# Reading a nanobody's interface with an ester cyclase

The binder, a nanobody, covers a surface of a gammaproteobacterial ester cyclase that combines a proline-rich loop, a neighboring helix, a leucine-bearing loop and a strand near the C-terminus. All structures and binding effects described here come from computation and have not been measured in a laboratory.

Target sequence: MTAERLIRAFYQDVITADDLSRVPELFSRSFVLHGPPGSPIVPARTEGIEAFSEVLGAFMETFDVDVCIDEIMEEGELASARLTVKVTQRKPFLGLDSIGKQAEYSATNFFRVGDGQIQEEWMTEDFPGMLMQLGCRLHGPDGKLVA

Starting nanobody: QVQLVESGGGLVQAGGSLRLSCAASGNIHTPLVAGWYRQTPGSQRELVATISLATLVGAGNTNYVDSVKGRFTISGDNAKNTVYLQMSSLKPEDTAVYYCNLFDLDPEERDLYLYWGQGTQVTVSS

Backbone model:
Amino acid sequence: MTAERLIRAFYQDVITADDLSRVPELFSRSFVLHGPPGSPIVPARTEGIEAFSEVLGAFMETFDVDVCIDEIMEEGELASARLTVKVTQRKPFLGLDSIGKQAEYSATNFFRVGDGQIQEEWMTEDFPGMLMQLGCRLHGPDGKLVA
Amino acid sequence: QVQLVESGGGLVQAGGSLRLSCAASGNIHTPLVAGWYRQTPGSQRELVATISLATLVGAGNTNYVDSVKGRFTISGDNAKNTVYLQMSSLKPEDTAVYYCNLFDLDPEERDLYLYWGQGTQVTVSS
Repeated sequence: MTAERLIRAFYQDVITADDLSRVPELFSRSFVLHGPPGSPIVPARTEGIEAFSEVLGAFMETFDVDVCIDEIMEEGELASARLTVKVTQRKPFLGLDSIGKQAEYSATNFFRVGDGQIQEEWMTEDFPGMLMQLGCRLHGPDGKLVA
Repeated sequence: QVQLVESGGGLVQAGGSLRLSCAASGNIHTPLVAGWYRQTPGSQRELVATISLATLVGAGNTNYVDSVKGRFTISGDNAKNTVYLQMSSLKPEDTAVYYCNLFDLDPEERDLYLYWGQGTQVTVSS
């Protein structure tokens, strides 16, 4: 399976379809996810498809997720996907009770593919933008509102 | 308002160890992430380590810049509202001002706060 086909199946058949059953087909058993450092949404590092399915499942239980793939580029074993992600909050998280609130944010995720499976992913996702659209306000070091 | 105060810096010989502390005081709500950063004159502030204090799947996940992996350990003590950086096998290249930060969420008011400490000097001599 090509990198483009793997990535499209991941975003369409797993995330948007809300169905984890294809994760073992699309991802290596030794898959490593690199989350954004310091993110309150996902851990900075997740090893193995079992831990990955837990992280992905928690996100998909918390949000109804619809991913639009804007571009995919691939070269050799590497690929990137530029995305527009739409979320609707389904459950409270981190004490935020914003059920029904929606956010739309961009993501650019980088992948390493080998042996017909996704081996590694680096996330660059605008989770701060997501949180602000869900109603959070950001304050700087002096306590003053920034955004 | 939250204040972060770093302590534990100082002068140490190469190969030595230091433990930095970052104590938070004031109206802390839901700490999400804490981190240690360092800066030398003329450079941008560099990430050293982070620790998740809350995520969708729990807490305690750590991340390190490659140059400190295996030598530095970030940890937290929720009872004391304190984050630590245990530094070992120190090198002259680790000389910098070290800053901690804290990302705190007030879920009732939906306010996200980013706090920084004032910094503590670490100097590693040959």

Numbering runs sequentially along each chain, without an antibody numbering scheme. Every swap is in the binder, and each design is built from and compared with the current lead, initially the starting nanobody.

## L32Y + Y113V

What follows when CDR1 gains an aromatic ring and CDR3 loses one?

Result: Computed binding goes down sharply. In the current lead, Leu32 touches the target's Pro40 and Leu94, while Tyr113 lies against its His139. The variant has no reliable pose, so crowding at 32 and lost ring contact at 113 are only possibilities.

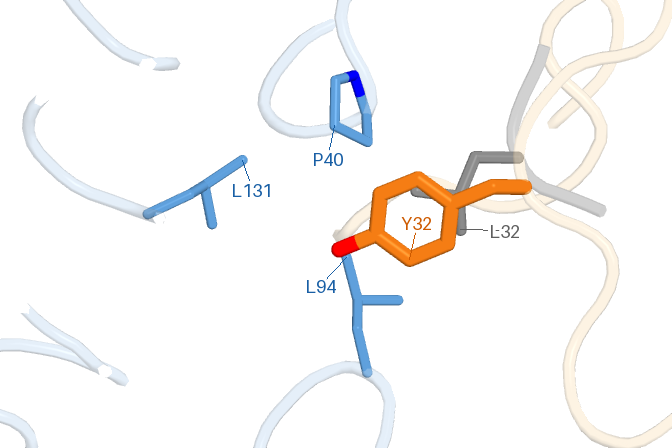
L32Y near target Pro40, Leu94 and Leu131, with the old side chain gray, the new one orange and target residues blue. In every panel, a dashed line is a polar contact in that particular model; a bond that most other predictions lack is treated as absent in the text.

## L56Y + L105P

How does the binder fare with tyrosine in CDR2 and proline in CDR3?

Result: The pair is predicted to impair binding severely. Leu56 nestles among the target's Ile41, Phe59, Thr62 and Phe93, and Leu105 meets its Leu94 and Leu96. The variant's placement is uncertain, but tyrosine may be too bulky, or proline may distort the loop.

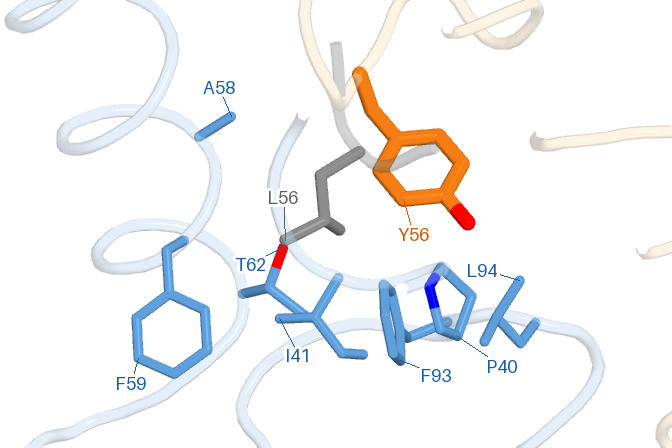
L56Y amid target Ile41, Phe59, Thr62 and Phe93.

## V33M + T55F + L56I + Y115K

What do these swaps across all three CDRs do?

Result: Predicted affinity falls. Binder Val33, Thr55 and Leu56 ordinarily contact target Gly38, Pro40 and the Phe59 pocket, respectively, while Tyr115 has no steady partner. Larger side chains could crowd the proline-rich loop, though no dependable pose emerges to test this.

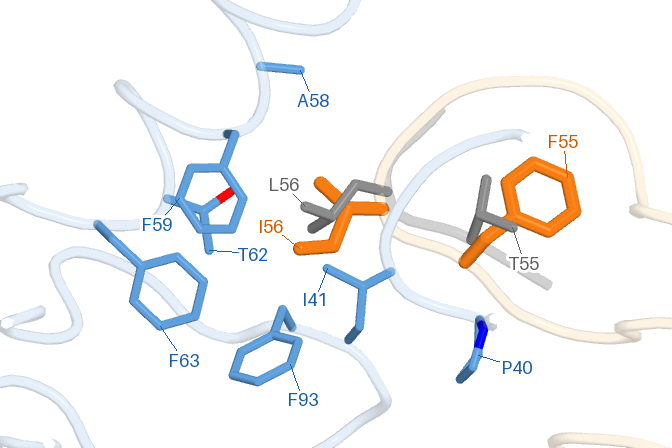
L56I and T55F near target Pro40, Ile41, Phe59 and Phe93.

## F103L + D111S

What happens with smaller side chains at these CDR3 positions?

Result: This design is predicted to bind more tightly and becomes the current lead. Phe103 touches target Leu138, whereas Leu103 meets Pro40. Ser111 keeps the hydrogen bond to target His139 but gives up aspartate's salt bridge with Arg137.

Elsewhere, binder Val33 reaches Pro40, framework Leu47 reaches Pro37 and Leu56 forms a backbone hydrogen bond with Pro40, while Leu112 loses target Leu131. A closer fit to the proline-rich loop may outweigh the losses, but neither swap can be credited alone.

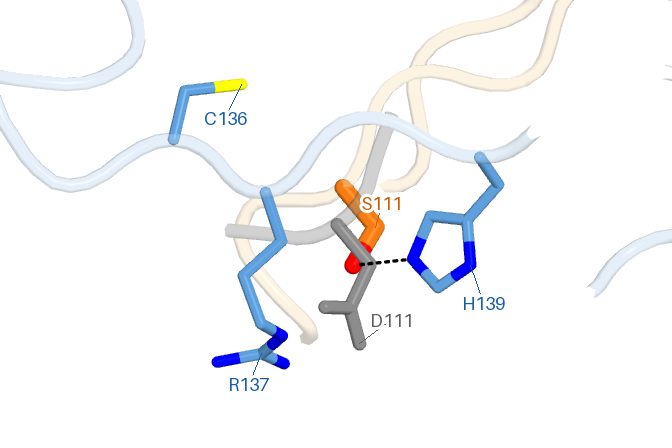
D111S beside target Cys136, Arg137 and His139.

## L112G + Y113L

How do glycine and leucine fare side by side in CDR3?

Result: Predicted affinity falls steeply. Leu112 touches target Leu138 and pairs through its backbone with Arg137 and His139, and Tyr113 also contacts His139. The variant cannot be placed with confidence. Glycine removes a nonpolar side chain and adds flexibility, which may loosen the pairing.

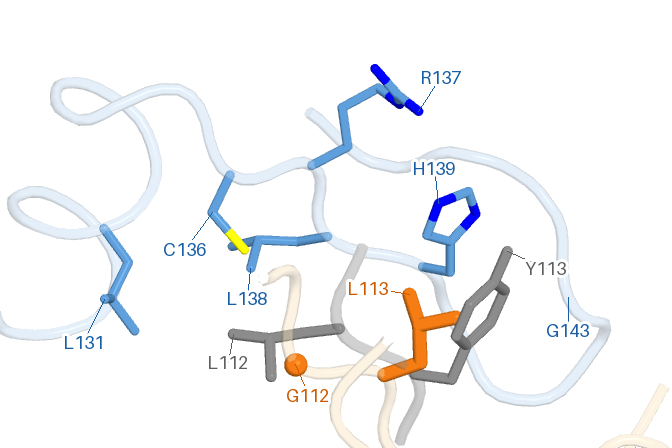
L112G + Y113L laid onto the earlier design's pose, near target Arg137, Leu138 and His139.

## S111K + L114T

What is the effect of adding lysine and threonine to CDR3?

Result: The swaps are predicted to be very harmful. Both original residues hydrogen-bond to target His139, Leu114 through its backbone. Lysine would bring positive charge near target Arg137, but without a trustworthy pose, repulsion remains a guess.

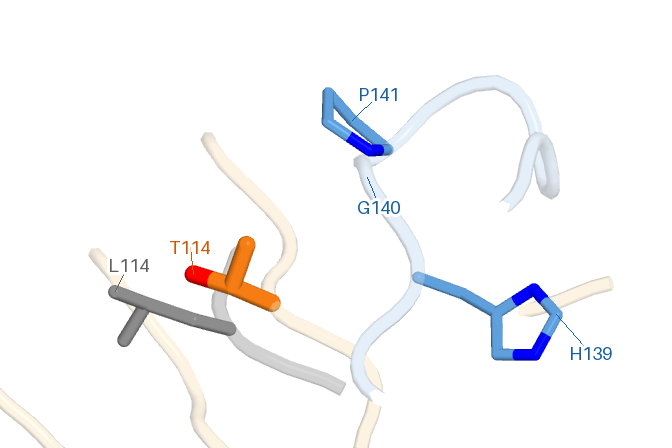
L114T near target His139, Gly140 and Pro141.

## L56V + L112Q + Y113S + L114I

How does binding respond when position 56 changes along with a stretch of CDR3?

Result: The design is predicted to bind far more weakly, and its pose is unresolved. Valine may underfill the target's Phe59 pocket, and glutamine puts a polar group where leucine meets target Leu138. Positions 113 and 114 both adjoin target His139, so several contacts could suffer at once.

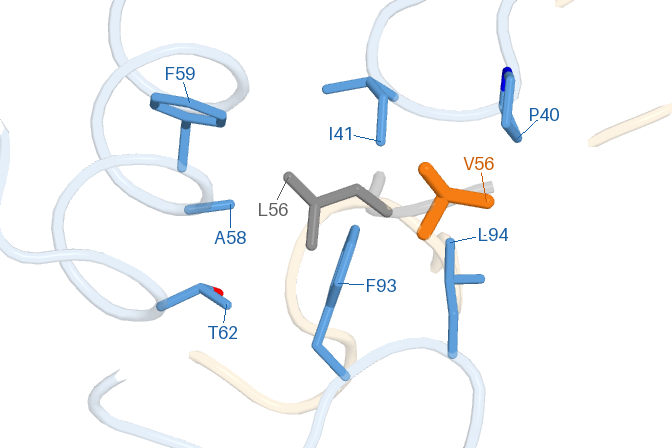
L56V among target Ile41, Ala58, Phe59, Thr62 and Phe93.

## T50D + L56S

What do aspartate and serine do in CDR2?

Result: Computed binding drops greatly, with no credible pose. Thr50 only grazes target Gly38 and Ala44, where a charge might be poorly solvated. Small, polar serine probably cannot replace Leu56 against the target's Phe59 and Phe93.

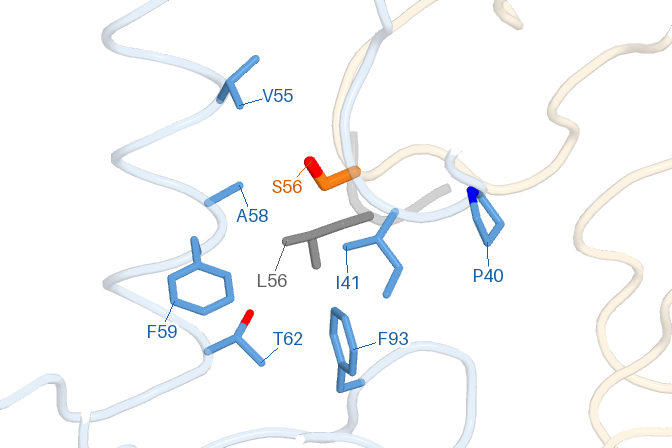
L56S near target Ile41, Phe59, Thr62 and Phe93.

## L105I + L112I

What if two CDR3 leucines become isoleucines?

Result: The pair is predicted to improve binding and is carried forward. Ile105 keeps target Leu96 but loses Leu94. Ile112 retains Leu138 and the backbone bonds to Arg137 and His139, and adds contact with Cys136. Isoleucine favors extended backbones, which may suit this strand pairing, although the swaps are not tested separately.

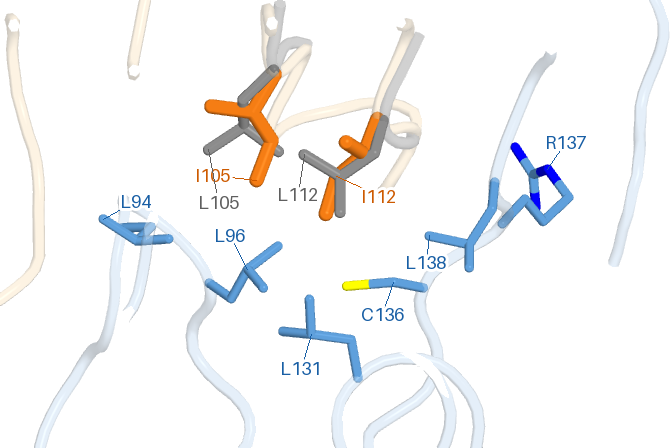
L112I and L105I near target Leu94, Leu96, Cys136 and Leu138.

## L32I + T55D + P107Y + I112L

How does a return to Leu112 fare alongside a swap in each CDR?

Result: Predicted affinity falls a long way, and the binder's position is uncertain. Leu32 and Thr55 normally touch target Pro40, and Pro107 rests against Gly95. Earlier leads accommodate Leu112, so the other swaps, perhaps the charge beside Pro40, seem likelier causes.

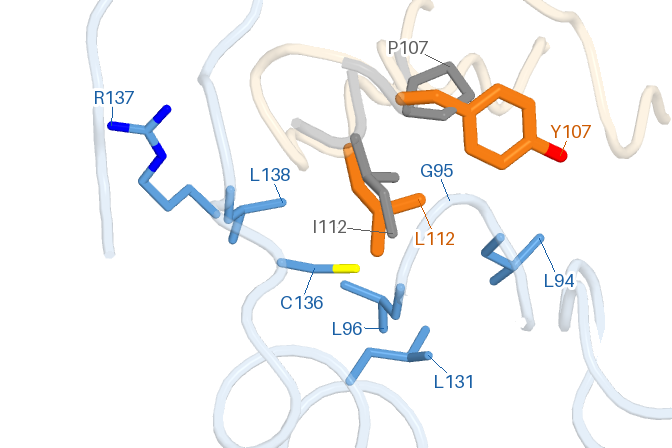
I112L and P107Y near target Gly95, Leu96, Cys136 and Leu138.

## V33T + S52A + V57L + P107V

What comes of these swaps in CDR1, CDR2 and CDR3?

Result: Computed binding goes up, making this the current lead. Thr33 loses valine's contact with target Pro40 but hydrogen-bonds to the backbone of Gly38. Leu57 keeps target Pro43 and Val55, Val107 keeps Gly95, and position 52 still has no steady partner. Binder Tyr113 also gains target Gly143.

Threonine supplies a hydroxyl at nearly valine's size, a plausible benefit beside exposed backbone, though its share is not isolated.

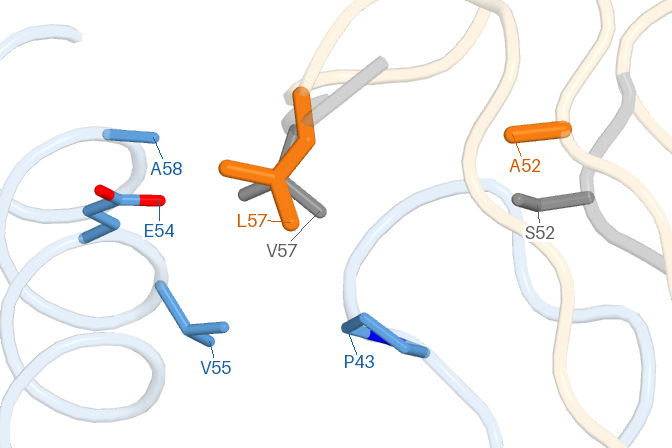
V57L and S52A near target Pro43, Glu54, Val55 and Ala58.

## L32G + I112F

What happens when CDR1 loses a side chain and CDR3 gains a ring?

Result: The combination is predicted to impair binding greatly. Gly32 loses target Pro40 and Leu94, which Phe112 now reaches while keeping isoleucine's contacts. Binder Val107 gains Leu94, but Leu56 loses target Ala58, Ile105 loses Leu96, and Arg110 loses its hydrogen bond to Ser98. The ring appears to fill the vacated space at a cost to the surrounding fit.

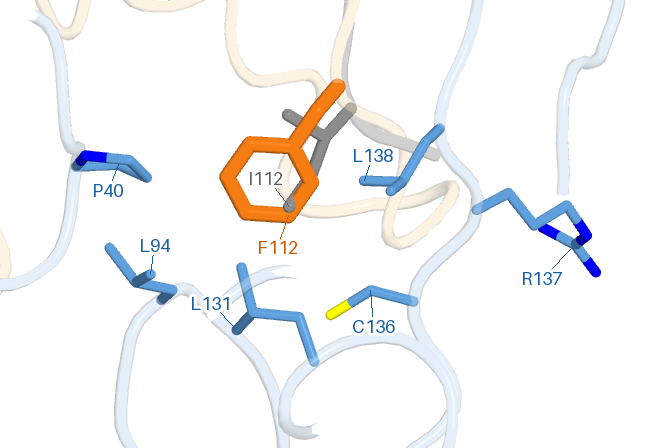
I112F among target Pro40, Leu94, Leu131, Cys136 and Leu138.

## V107L + R110T + L114Y + Y115D

How does this remodeling of CDR3 affect binding?

Result: Much weaker binding is predicted, with no dependable pose. Arg110 hydrogen-bonds to target Ser98 and the backbone of Leu134 and Gly135, a span threonine is probably too short to cover. Val107 touches target Gly95, while Leu114 and Tyr115 merely brush Pro141, but their swaps could also contribute.

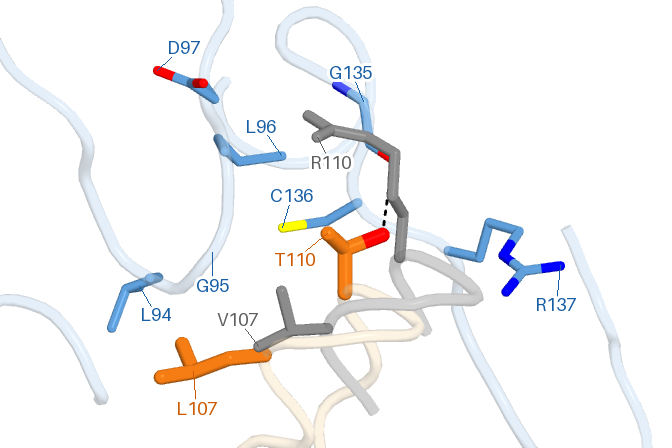
R110T and V107L near target Gly95, Leu96, Gly135 and Arg137.

## T55L + S111A + Y113R + Y115F

What follows when all four positions lose their hydroxyl groups?

Result: Computed binding goes down markedly, leaving the pose in doubt. Alanine cannot make Ser111's side-chain hydrogen bond to target His139, and arginine replaces the ring touching His139 and Gly143 with a charge. Either could matter, as could extra bulk at 55 beside target Pro40; Tyr115 is peripheral.

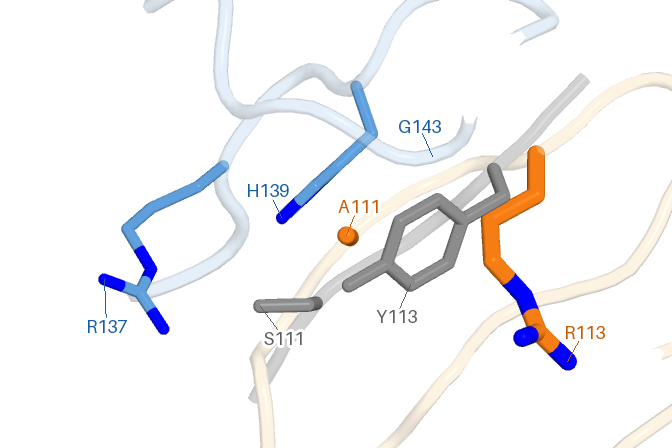
S111A and Y113R near target Arg137, His139 and Gly143.

## L56Q + L57H + S111N + I112Q

How do glutamine, histidine and asparagine fare in CDR2 and CDR3?

Result: The set is predicted to be strongly harmful, and no convincing pose emerges. Positions 56, 57 and 112 face largely nonpolar target patches around Phe59, Val55 and Leu138, where burying polar groups is probably costly. Asparagine may also disturb Ser111's bond to target His139.

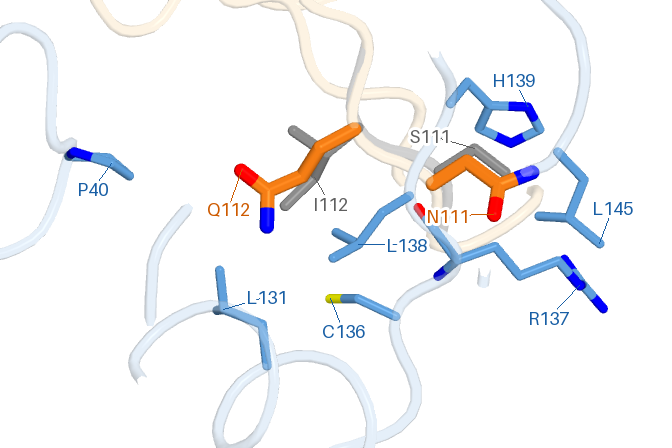
I112Q and S111N laid onto the earlier design's pose, near target Leu131, Cys136, Leu138 and His139.

## V33T + S52A + V57L + F103L + L105I + P107V + D111S + L112I

The best design overall carries these swaps. It is predicted to bind far more tightly than the starting nanobody, with moderate confidence in its modelled interface.

Final nanobody: QVQLVESGGGLVQAGGSLRLSCAASGNIHTPLTAGWYRQTPGSQRELVATIALATLLGAGNTNYVDSVKGRFTISGDNAKNTVYLQMSSLKPEDTAVYYCNLLDIDVEERSIYLYWGQGTQVTVSS

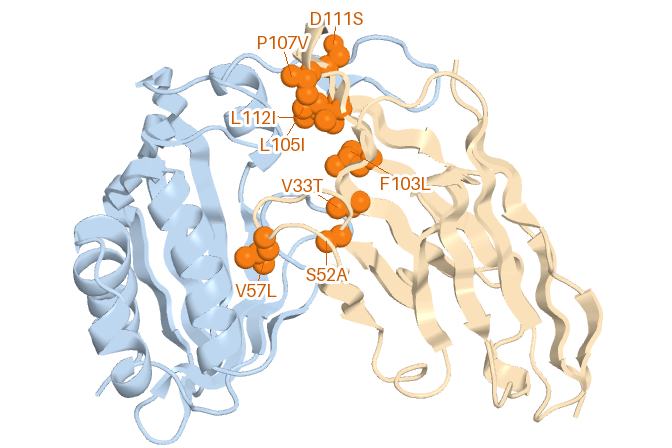
The final complex, with the target pale blue, the binder pale orange and side chains that differ from the start as orange spheres.

## What this target wants from a binder

The predictions favor aliphatic side chains on the target's nonpolar patches: binder Leu56 in the Phe59 and Phe93 pocket, Leu57 against Pro43 and Val55, Leu32 and Leu103 at Pro40, and Ile105 at Leu96. They also favor CDR3 pairing with the target's Arg137–His139 strand, with Ile112 against Leu138 and Tyr113 against His139. The preferred polar contacts come from binder Thr33 to Gly38, Ser111 to His139, and the long Arg110 to Ser98 and nearby backbone.

Every design replacing Leu32, Thr55, Leu56, Arg110 or Tyr113 has lower predicted affinity, as does every design with glycine, glutamine or phenylalanine at 112. Because swaps always come in groups, these are cautions about positions and do not prove any single effect. Overall, the predictions favor modest changes of shape, and disfavor stripping nonpolar contacts or putting polar groups in their place.